Substitutions in a minibinder against a PAS domain-containing protein

The target was a PAS domain-containing protein from Oceanospirillaceae, possibly just one domain of it.

Target sequence: MTQFEDFEALIGNANVGIHCVDKNGYIIYANAQELETLGYQRDEYIGHHVSEFEVEEGSLQQLMFLLNSMSTLENYPYKVKGKNGIKHIVFHSSIYQKEGEFVHTRCFGNEVDPAIFEVYQRLLAQ

Starting binder sequence: MTRIAREILEFLRKHPERYPGKPEEYAELYREGLKEGIEELLKSGSLSPESTFNLRNILEVLDREA

Modelled complex:
Amino acid sequence: MTQFEDFEALIGNANVGIHCVDKNGYIIYANAQELETLGYQRDEYIGHHVSEFEVEEGSLQQLMFLLNSMSTLENYPYKVKGKNGIKHIVFHSSIYQKEGEFVHTRCFGNEVDPAIFEVYQRLLAQ
Amino acid sequence: MTRIAREILEFLRKHPERYPGKPEEYAELYREGLKEGIEELLKSGSLSPESTFNLRNILEVLDREA
């Protein structure tokens, strides 16, 4: 394995969590890795509003603001409420539009060690 | 129909009040958006070899019929 210290090295542990969120904030898809990482059964996660999984007050609002402003987020650290505790995720997210209409987001992320998560937080806070 | 489109379709059929119209068309639209997103991420050129391999495997799943 390579000796990276960037996001690619941290997510190179073979697993990628994937989820999609519709225009109203509902999770419409999540792959098996996403569910396993967060500890949810399908019906505990899919179909639920993303606000149900917010950890830090205001963090979802900030995420949505940045994503809508930039259309794509890369190496974004975000804490997620898992079934058995807080999960530290670093993800890439983008908005899919078709004919000018918002269809859904698509988010690709991996759980990282809290120490690595803090590095991404400091980089984001510049 | 791909496996991932089938999974999305199962969700859409449980919530007809949120997704009026033909669920199959919505499911394919969502699968197309996911595929495009993976392709965009792969084009970034910033991914490790392992992440690239995993995402390409996911693209293959997205293209298979379940």
């Amino acid at each position: 394995m390579t000796q990276f210290e960037d996001f690619e090295a941290l997510i190179g542990n073979a697993n990628v969590g994937i989820h999609c969120v519709d225009k109203n904030g509902y999770i419409i898809y999540a792959n098996a890795q996403e569910l396993e990482t967060l500890g949810y059964q399908r019906d505990e996660y899919i179909g639920h509003h993303v606000s149900e999984f917010e950890v830090e007050e205001g963090s979802l609002q900030q995420l949505m603001f940045l994503l809508n402003s930039m259309s794509t987020l890369e190496n974004y650290p975000y804490k997620v409420k898992g079934k058995n505790g807080i999960k530290h995720i670093v993800f890439h997210s983008s908005i899919y539009q078709k004919e000018g209409e918002f269809v859904h987001t698509r988010c690709f992320g991996n759980e990282v060690d809290p120490a690595i998560f803090e590095v991404y937080q400091r980089l984001l806070a510049q | 129909m791909t496996r991932i489109a089938r999974e999305i379709l199962e969700f859409l059929r449980k919530h007809p009040e949120r997704y009026p119209g033909k669920p199959e068309e919505y499911a394919e639209l969502y699968r197309e958006g996911l595929k495009e997103g993976i392709e965009e991420l792969l084009k970034s050129g910033s991914l490790s070899p392992e992440s690239t391999f995993n995402l390409r495997n996911i693209l293959e799943v997205l293209d298979r019929e379940a």

All structures and outcomes here were predicted by a model, and none was measured experimentally.

The first candidate changed the binder's F to L at position 11. With this installed, it was predicted to prove a far superior binder. In the first helix, leucine lay against target I28, I46 and G47 just as phenylalanine had, while binder L55 gained contact with target F108. The smaller side chain probably fitted this hydrophobic patch more comfortably. This became the running best.

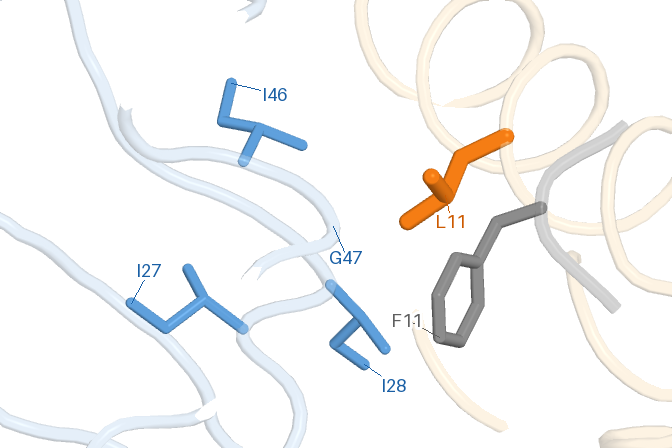
F to L at position 11 beside target I28, I46 and G47, with the old side chain gray, the new one orange and target residues blue. Here and below, any dashes link polar atoms that lie close in one sampled model; some don't hold up in repeat predictions, and the text doesn't count them.

Next came Y to F at position 19, and the predicted call was far worse. This loop tyrosine had hydrogen-bonded to target D22, and without its hydroxyl the model could not place the binder reliably. The aspartate apparently needed a donor there.

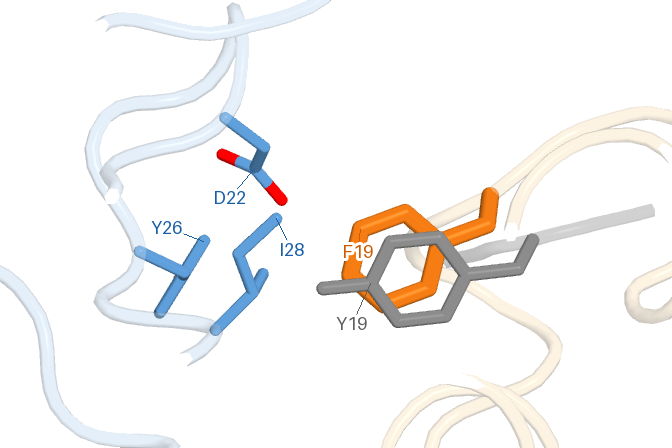
Y to F at position 19, near target D22, Y26 and I28.

We tried Y to R at position 30 with L to N at position 41; modelled binding dropped sharply. In the second helix, Y30 had rested against target I28, V103 and H104, and L41 against target H92 and F108. No dependable complex emerged. Either polar replacement could have spoiled the packing.

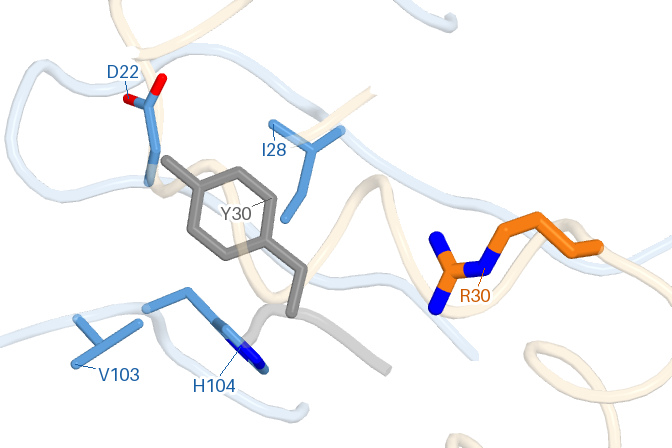
Y to R at position 30, laid onto the earlier pose near target I28, V103 and H104.

With R to Q at position 18 installed, the binder was predicted to be far inferior. The loop arginine had leaned on target Y26 and hydrogen-bonded to the backbone of target G47. Glutamine left the binding mode uncertain, perhaps because it was too short to do both jobs.

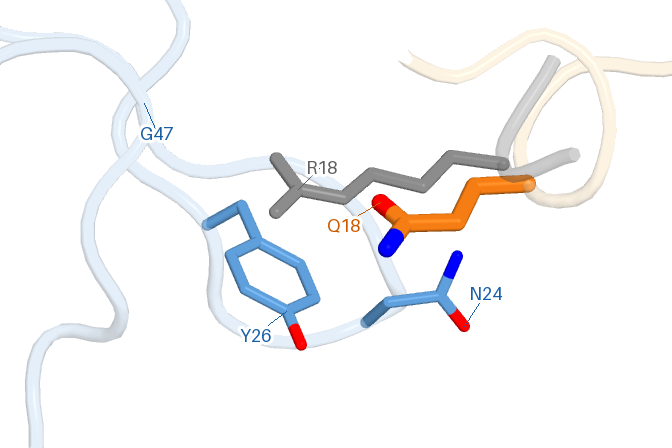
R to Q at position 18, near target Y26 and G47.

For G to Q at position 37, the computed verdict was far worse. This second-helix glycine had only grazed target R106 and F108, yet replacing it left no credible placement. Having no side chain probably let the helix lie close to the target's strands.

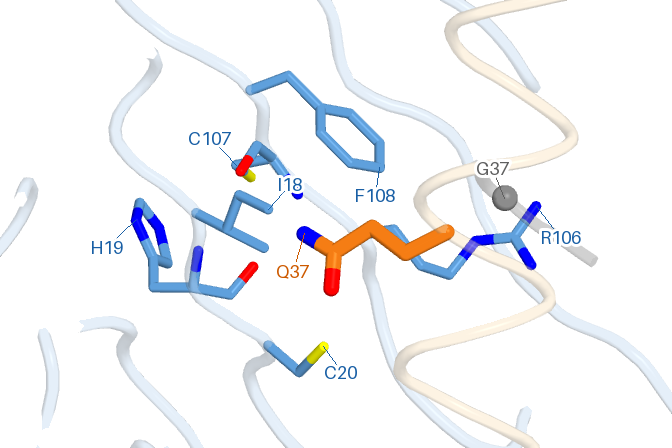
G to Q at position 37, laid onto the earlier pose near target R106 and F108.

We tried L to W at position 11; binding fell steeply, per the model. Leucine had sat against target I28, I46 and G47, whereas tryptophan yielded no trustworthy complex. Since leucine had also beaten phenylalanine, the patch seemed to have limited room for rings.

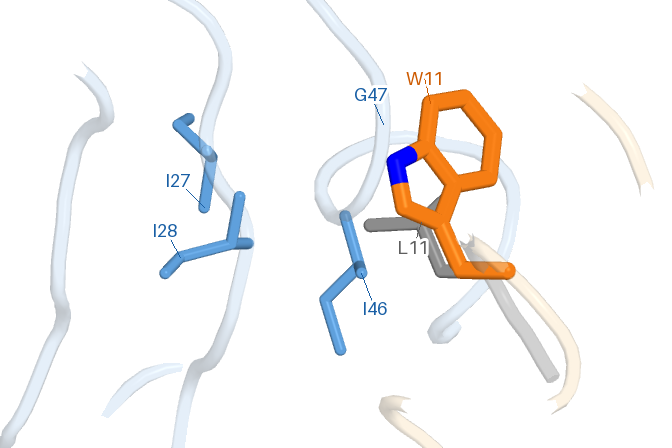
L to W at position 11, laid onto the earlier pose near target I28, I46 and G47.

With L to G at position 11 and I to R at position 58, the candidate was expected to bind far less well. Glycine removed the side chain covering target I28, and arginine put a charge where the third helix had brushed target A14 and I18. The model found no convincing arrangement, and either change could have been responsible.

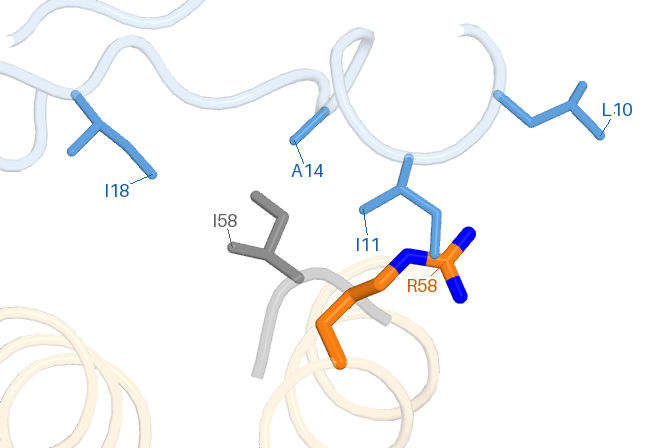
I to R at position 58, laid onto the earlier pose near target A14 and I18.

Then came T to K at position 2 with V to H at position 61, and the prediction was far worse. Neither the loop position nor the third-helix position touched the target consistently, before or after. Binder S48 even gained a hydrogen bond to the backbone of target G12. The contacts did not explain the loss.

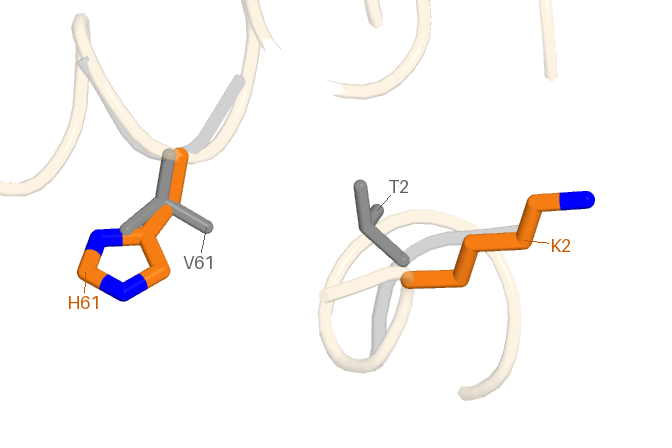
V to H at position 61 and T to K at position 2, with the old binder laid onto the new pose and no target residue close enough to draw.

We tried E to K at position 7 with G to Q at position 33; predicted binding dropped heavily. In the first helix, E7 had formed a salt bridge with target R42, and in the second, the backbone of G33 had hydrogen-bonded to target R106. The complex became uncertain. Charge repulsion, crowding or both might have been the cause.

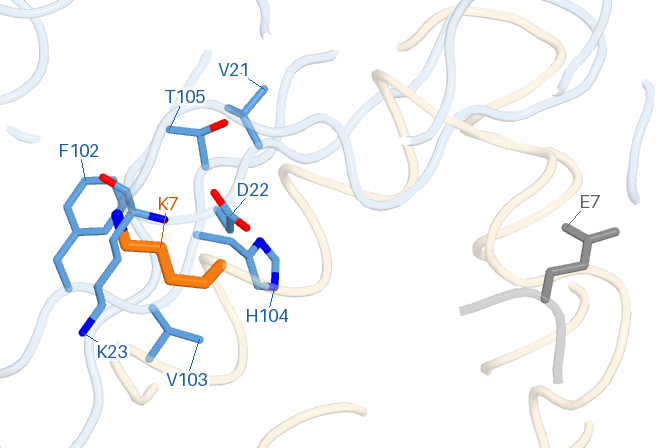
E to K at position 7, laid onto the earlier pose, with target residues including D22, K23 and H104.

With L to A at position 41 and S to K at position 46 installed, the binder was predicted to be superior. Alanine gave up leucine's packing against target H92 and only skimmed target F108. In the loop, where serine had made no lasting contact, lysine formed a salt bridge with target E74. That pairing plausibly helped, although neither substitution was tested alone. Both entered the running best.

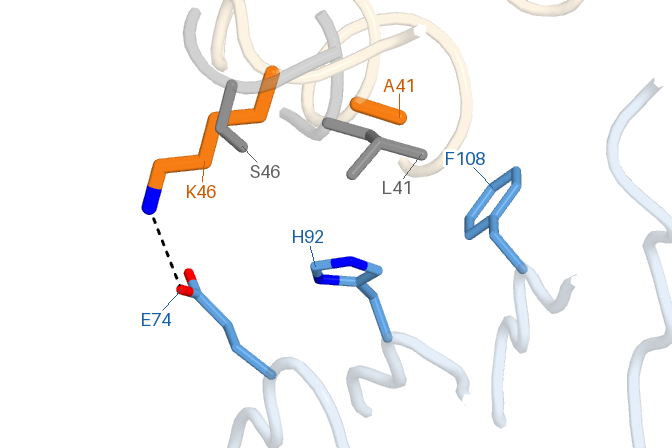
L to A at position 41 and S to K at position 46, near target E74, H92 and F108.

For L to W at position 29 with E to N at position 36, the model's call was far worse. On the second helix, tryptophan kept leucine's contacts with target K98 and V103 and added target E101. Asparagine stayed against target Y96 but turned the salt bridge with target R106 into a neutral hydrogen bond. The binder shifted, parting its L11 from target I46 and its K46 from target E74, which may have outweighed the added contact.

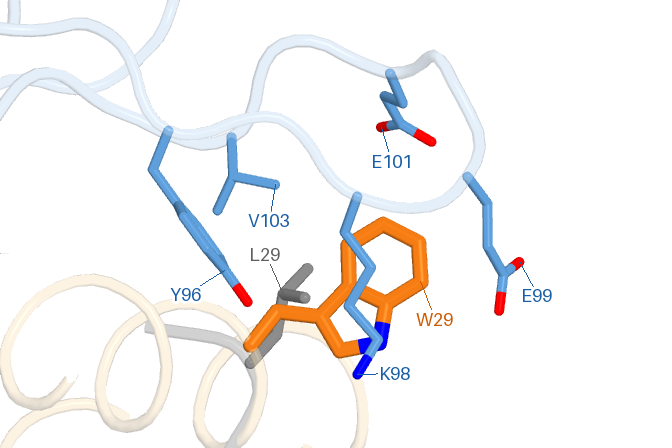
L to W at position 29, near target K98, E101 and V103.

We tried I to M at position 38; computed binding fell sharply. Isoleucine in the second helix had rested on target F108, and methionine also reached target F7, I11 and I18. The binder moved, and its amino-terminal end met target E8, but its third helix lost contacts with target N15 and F108. Extra reach apparently did not make up for losing the compact, branched side chain.

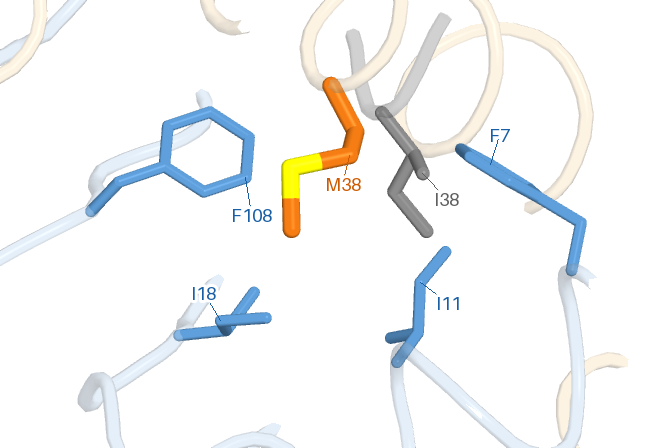
I to M at position 38, near target F7, I11, I18 and F108.

With Y to F at position 19 installed in the current running best, the binder was again predicted to be far inferior. The hydrogen bond to target D22 was impossible without the hydroxyl, and no reliable complex formed. The intervening substitutions had not made it dispensable.

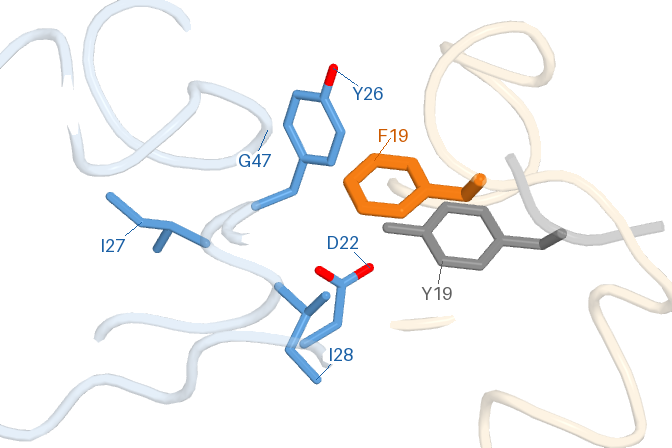
Y to F at position 19, near target D22, Y26 and G47.

For L to F at position 29, the predicted verdict was far worse. Phenylalanine kept target K98 but lost target V103. Binder Y19 settled against target D22, while binder L11 lost target I46, as it had in the candidate with tryptophan at position 29. A ring here seemed to disturb how the binder sat.

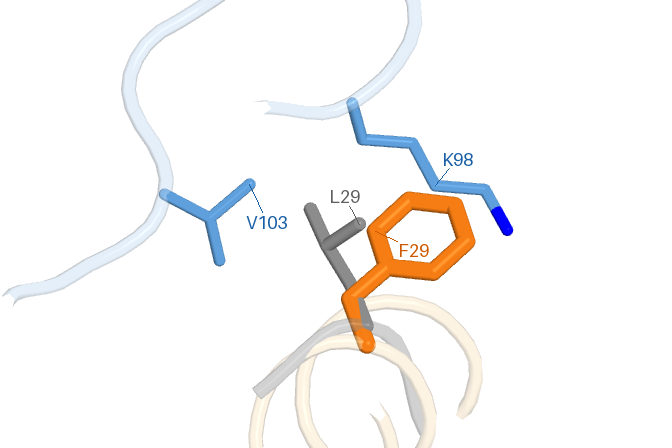
L to F at position 29, with the old binder laid onto the new pose near target K98 and V103.

We tried L to F at position 34 with E to A at position 36; binding dropped steeply in the model. L34, on the second helix, had nestled against target C20 and Y29, while E36 had touched target Y96 and paired with target R106. The binder could no longer be placed with confidence. Added bulk or lost charge could each account for that.

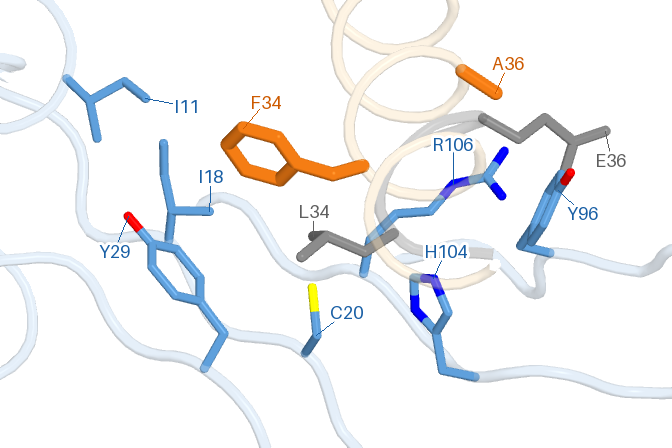
L to F at position 34 and E to A at position 36, near target C20, Y29, Y96 and R106.

With S to T at position 51 installed, the binder was predicted to prove superior. This third-helix serine had touched target V16 and hydrogen-bonded to its backbone. Threonine kept the packing but hydrogen-bonded to target N110 instead. Binder E40 and A41 engaged target H92, though binder N54 lost its hydrogen bond to target N15. A hydroxyl with an added methyl probably suited this partly polar site. This became the running best.

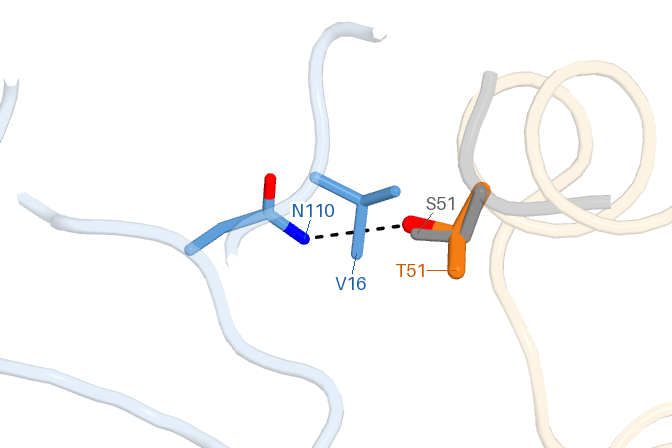
S to T at position 51, with the old binder laid onto the new pose near target V16 and N110.

Next came Y to F at position 19 with N to Q at position 54, and the computed call was far worse. Binder Y19 had bonded to target D22, while N54, on the third helix, had only brushed target A14, N15 and V16. No dependable placement remained. Removing the hydroxyl had done this alone before, so little could be learned about glutamine.

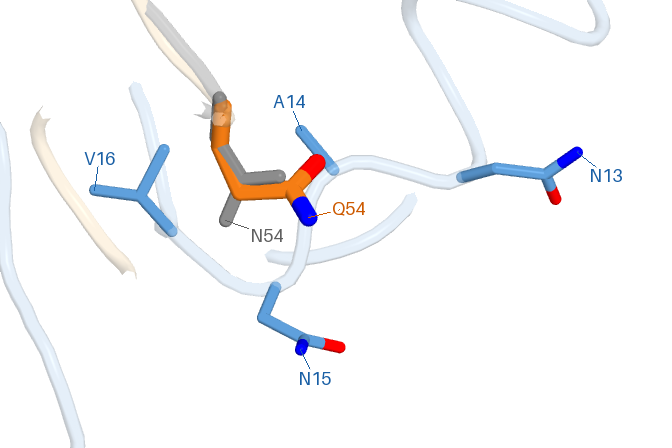
N to Q at position 54, near target A14, N15 and V16.

We tried I to M at position 38 with E to R at position 39; modelled binding fell a long way. Methionine touched target F108, as isoleucine had, and neighboring position 39 made no regular target contact with either residue. Binder E7 even gained a salt bridge with target R42. The contacts left the drop unexplained, although methionine had also fared poorly alone.

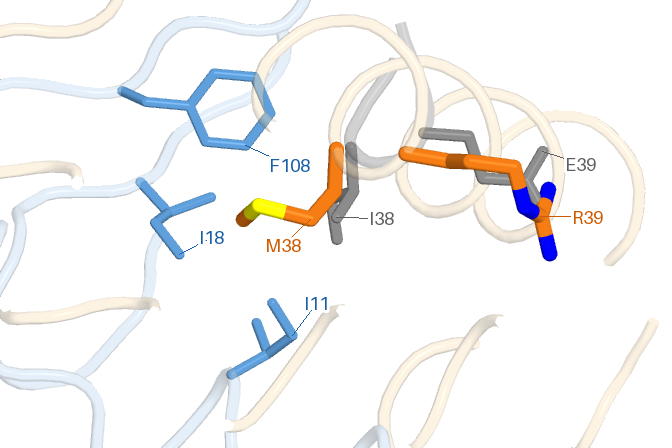
I to M at position 38 and E to R at position 39, with target I11, I18 and F108.

With N to Q at position 54 and V to Q at position 61, the binder was predicted to be far inferior. Q54 improved on asparagine's glancing contacts, hydrogen-bonding to target N15 and the backbone of target V16, while position 61 still made no consistent contact. Salt bridges formed with target R42 and R106, but binder L34 lost target F108, and binder E40 and A41 lost target H92. Those losses may have mattered more. Both candidates that replaced V61 had fared poorly, hinting at a role within the binder's fold.

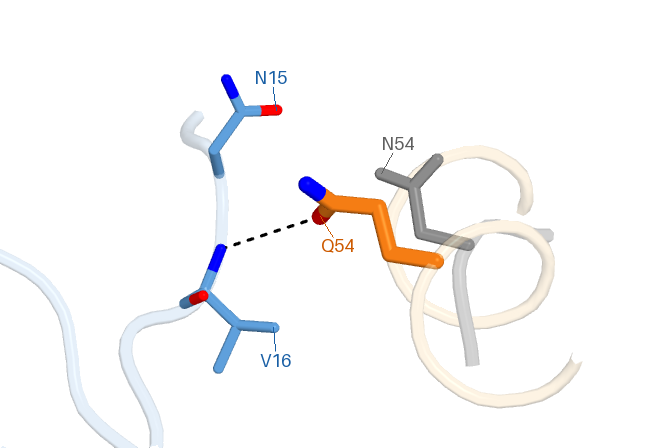
N to Q at position 54, with the old binder laid onto the new pose near target N15 and V16.

The best design overall carried F to L at position 11, L to A at position 41, S to K at position 46 and S to T at position 51. It was predicted to bind far better than the starting design, with a confidently modelled interface.

Final binder sequence: MTRIAREILELLRKHPERYPGKPEEYAELYREGLKEGIEEALKSGKLSPETTFNLRNILEVLDREA

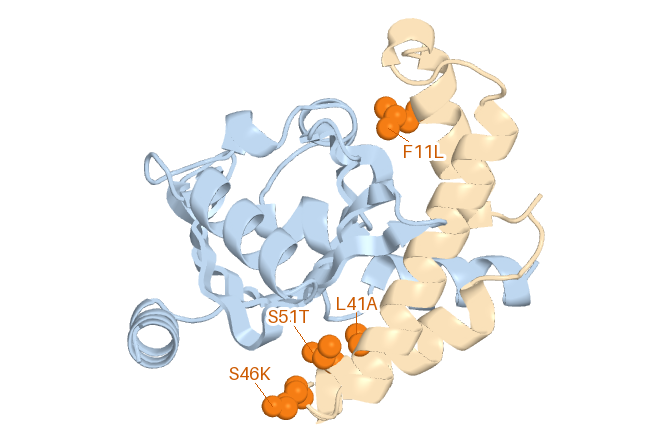
The final complex, with the target pale blue, the binder pale orange and the side chains that differ from the start as orange spheres.

So what did this target want? The predictions favored moderately sized aliphatic side chains on its hydrophobic patches: binder L11 against target I28, I46 and G47, L29 against target V103, and I38 against target F108. Binder I4, I8, Y30, L34 and L55 supplied further packing, and glycine at position 37 seemed to allow a close approach.

Among polar contacts, the predictions favored binder Y19 donating to target D22, R18 reaching the backbone of target G47, and T51 bonding to target N110. They also supported keeping binder E36 opposite target R106, K46 opposite target E74 and glycine at position 33, though these were only changed alongside other positions.

They disfavored aromatic rings at binder positions 11 and 29, methionine at 38, glutamine at 18 or 37, and removal of the hydroxyl at 19. Added contacts were no guarantee of better predicted binding, particularly when existing ones were lost elsewhere.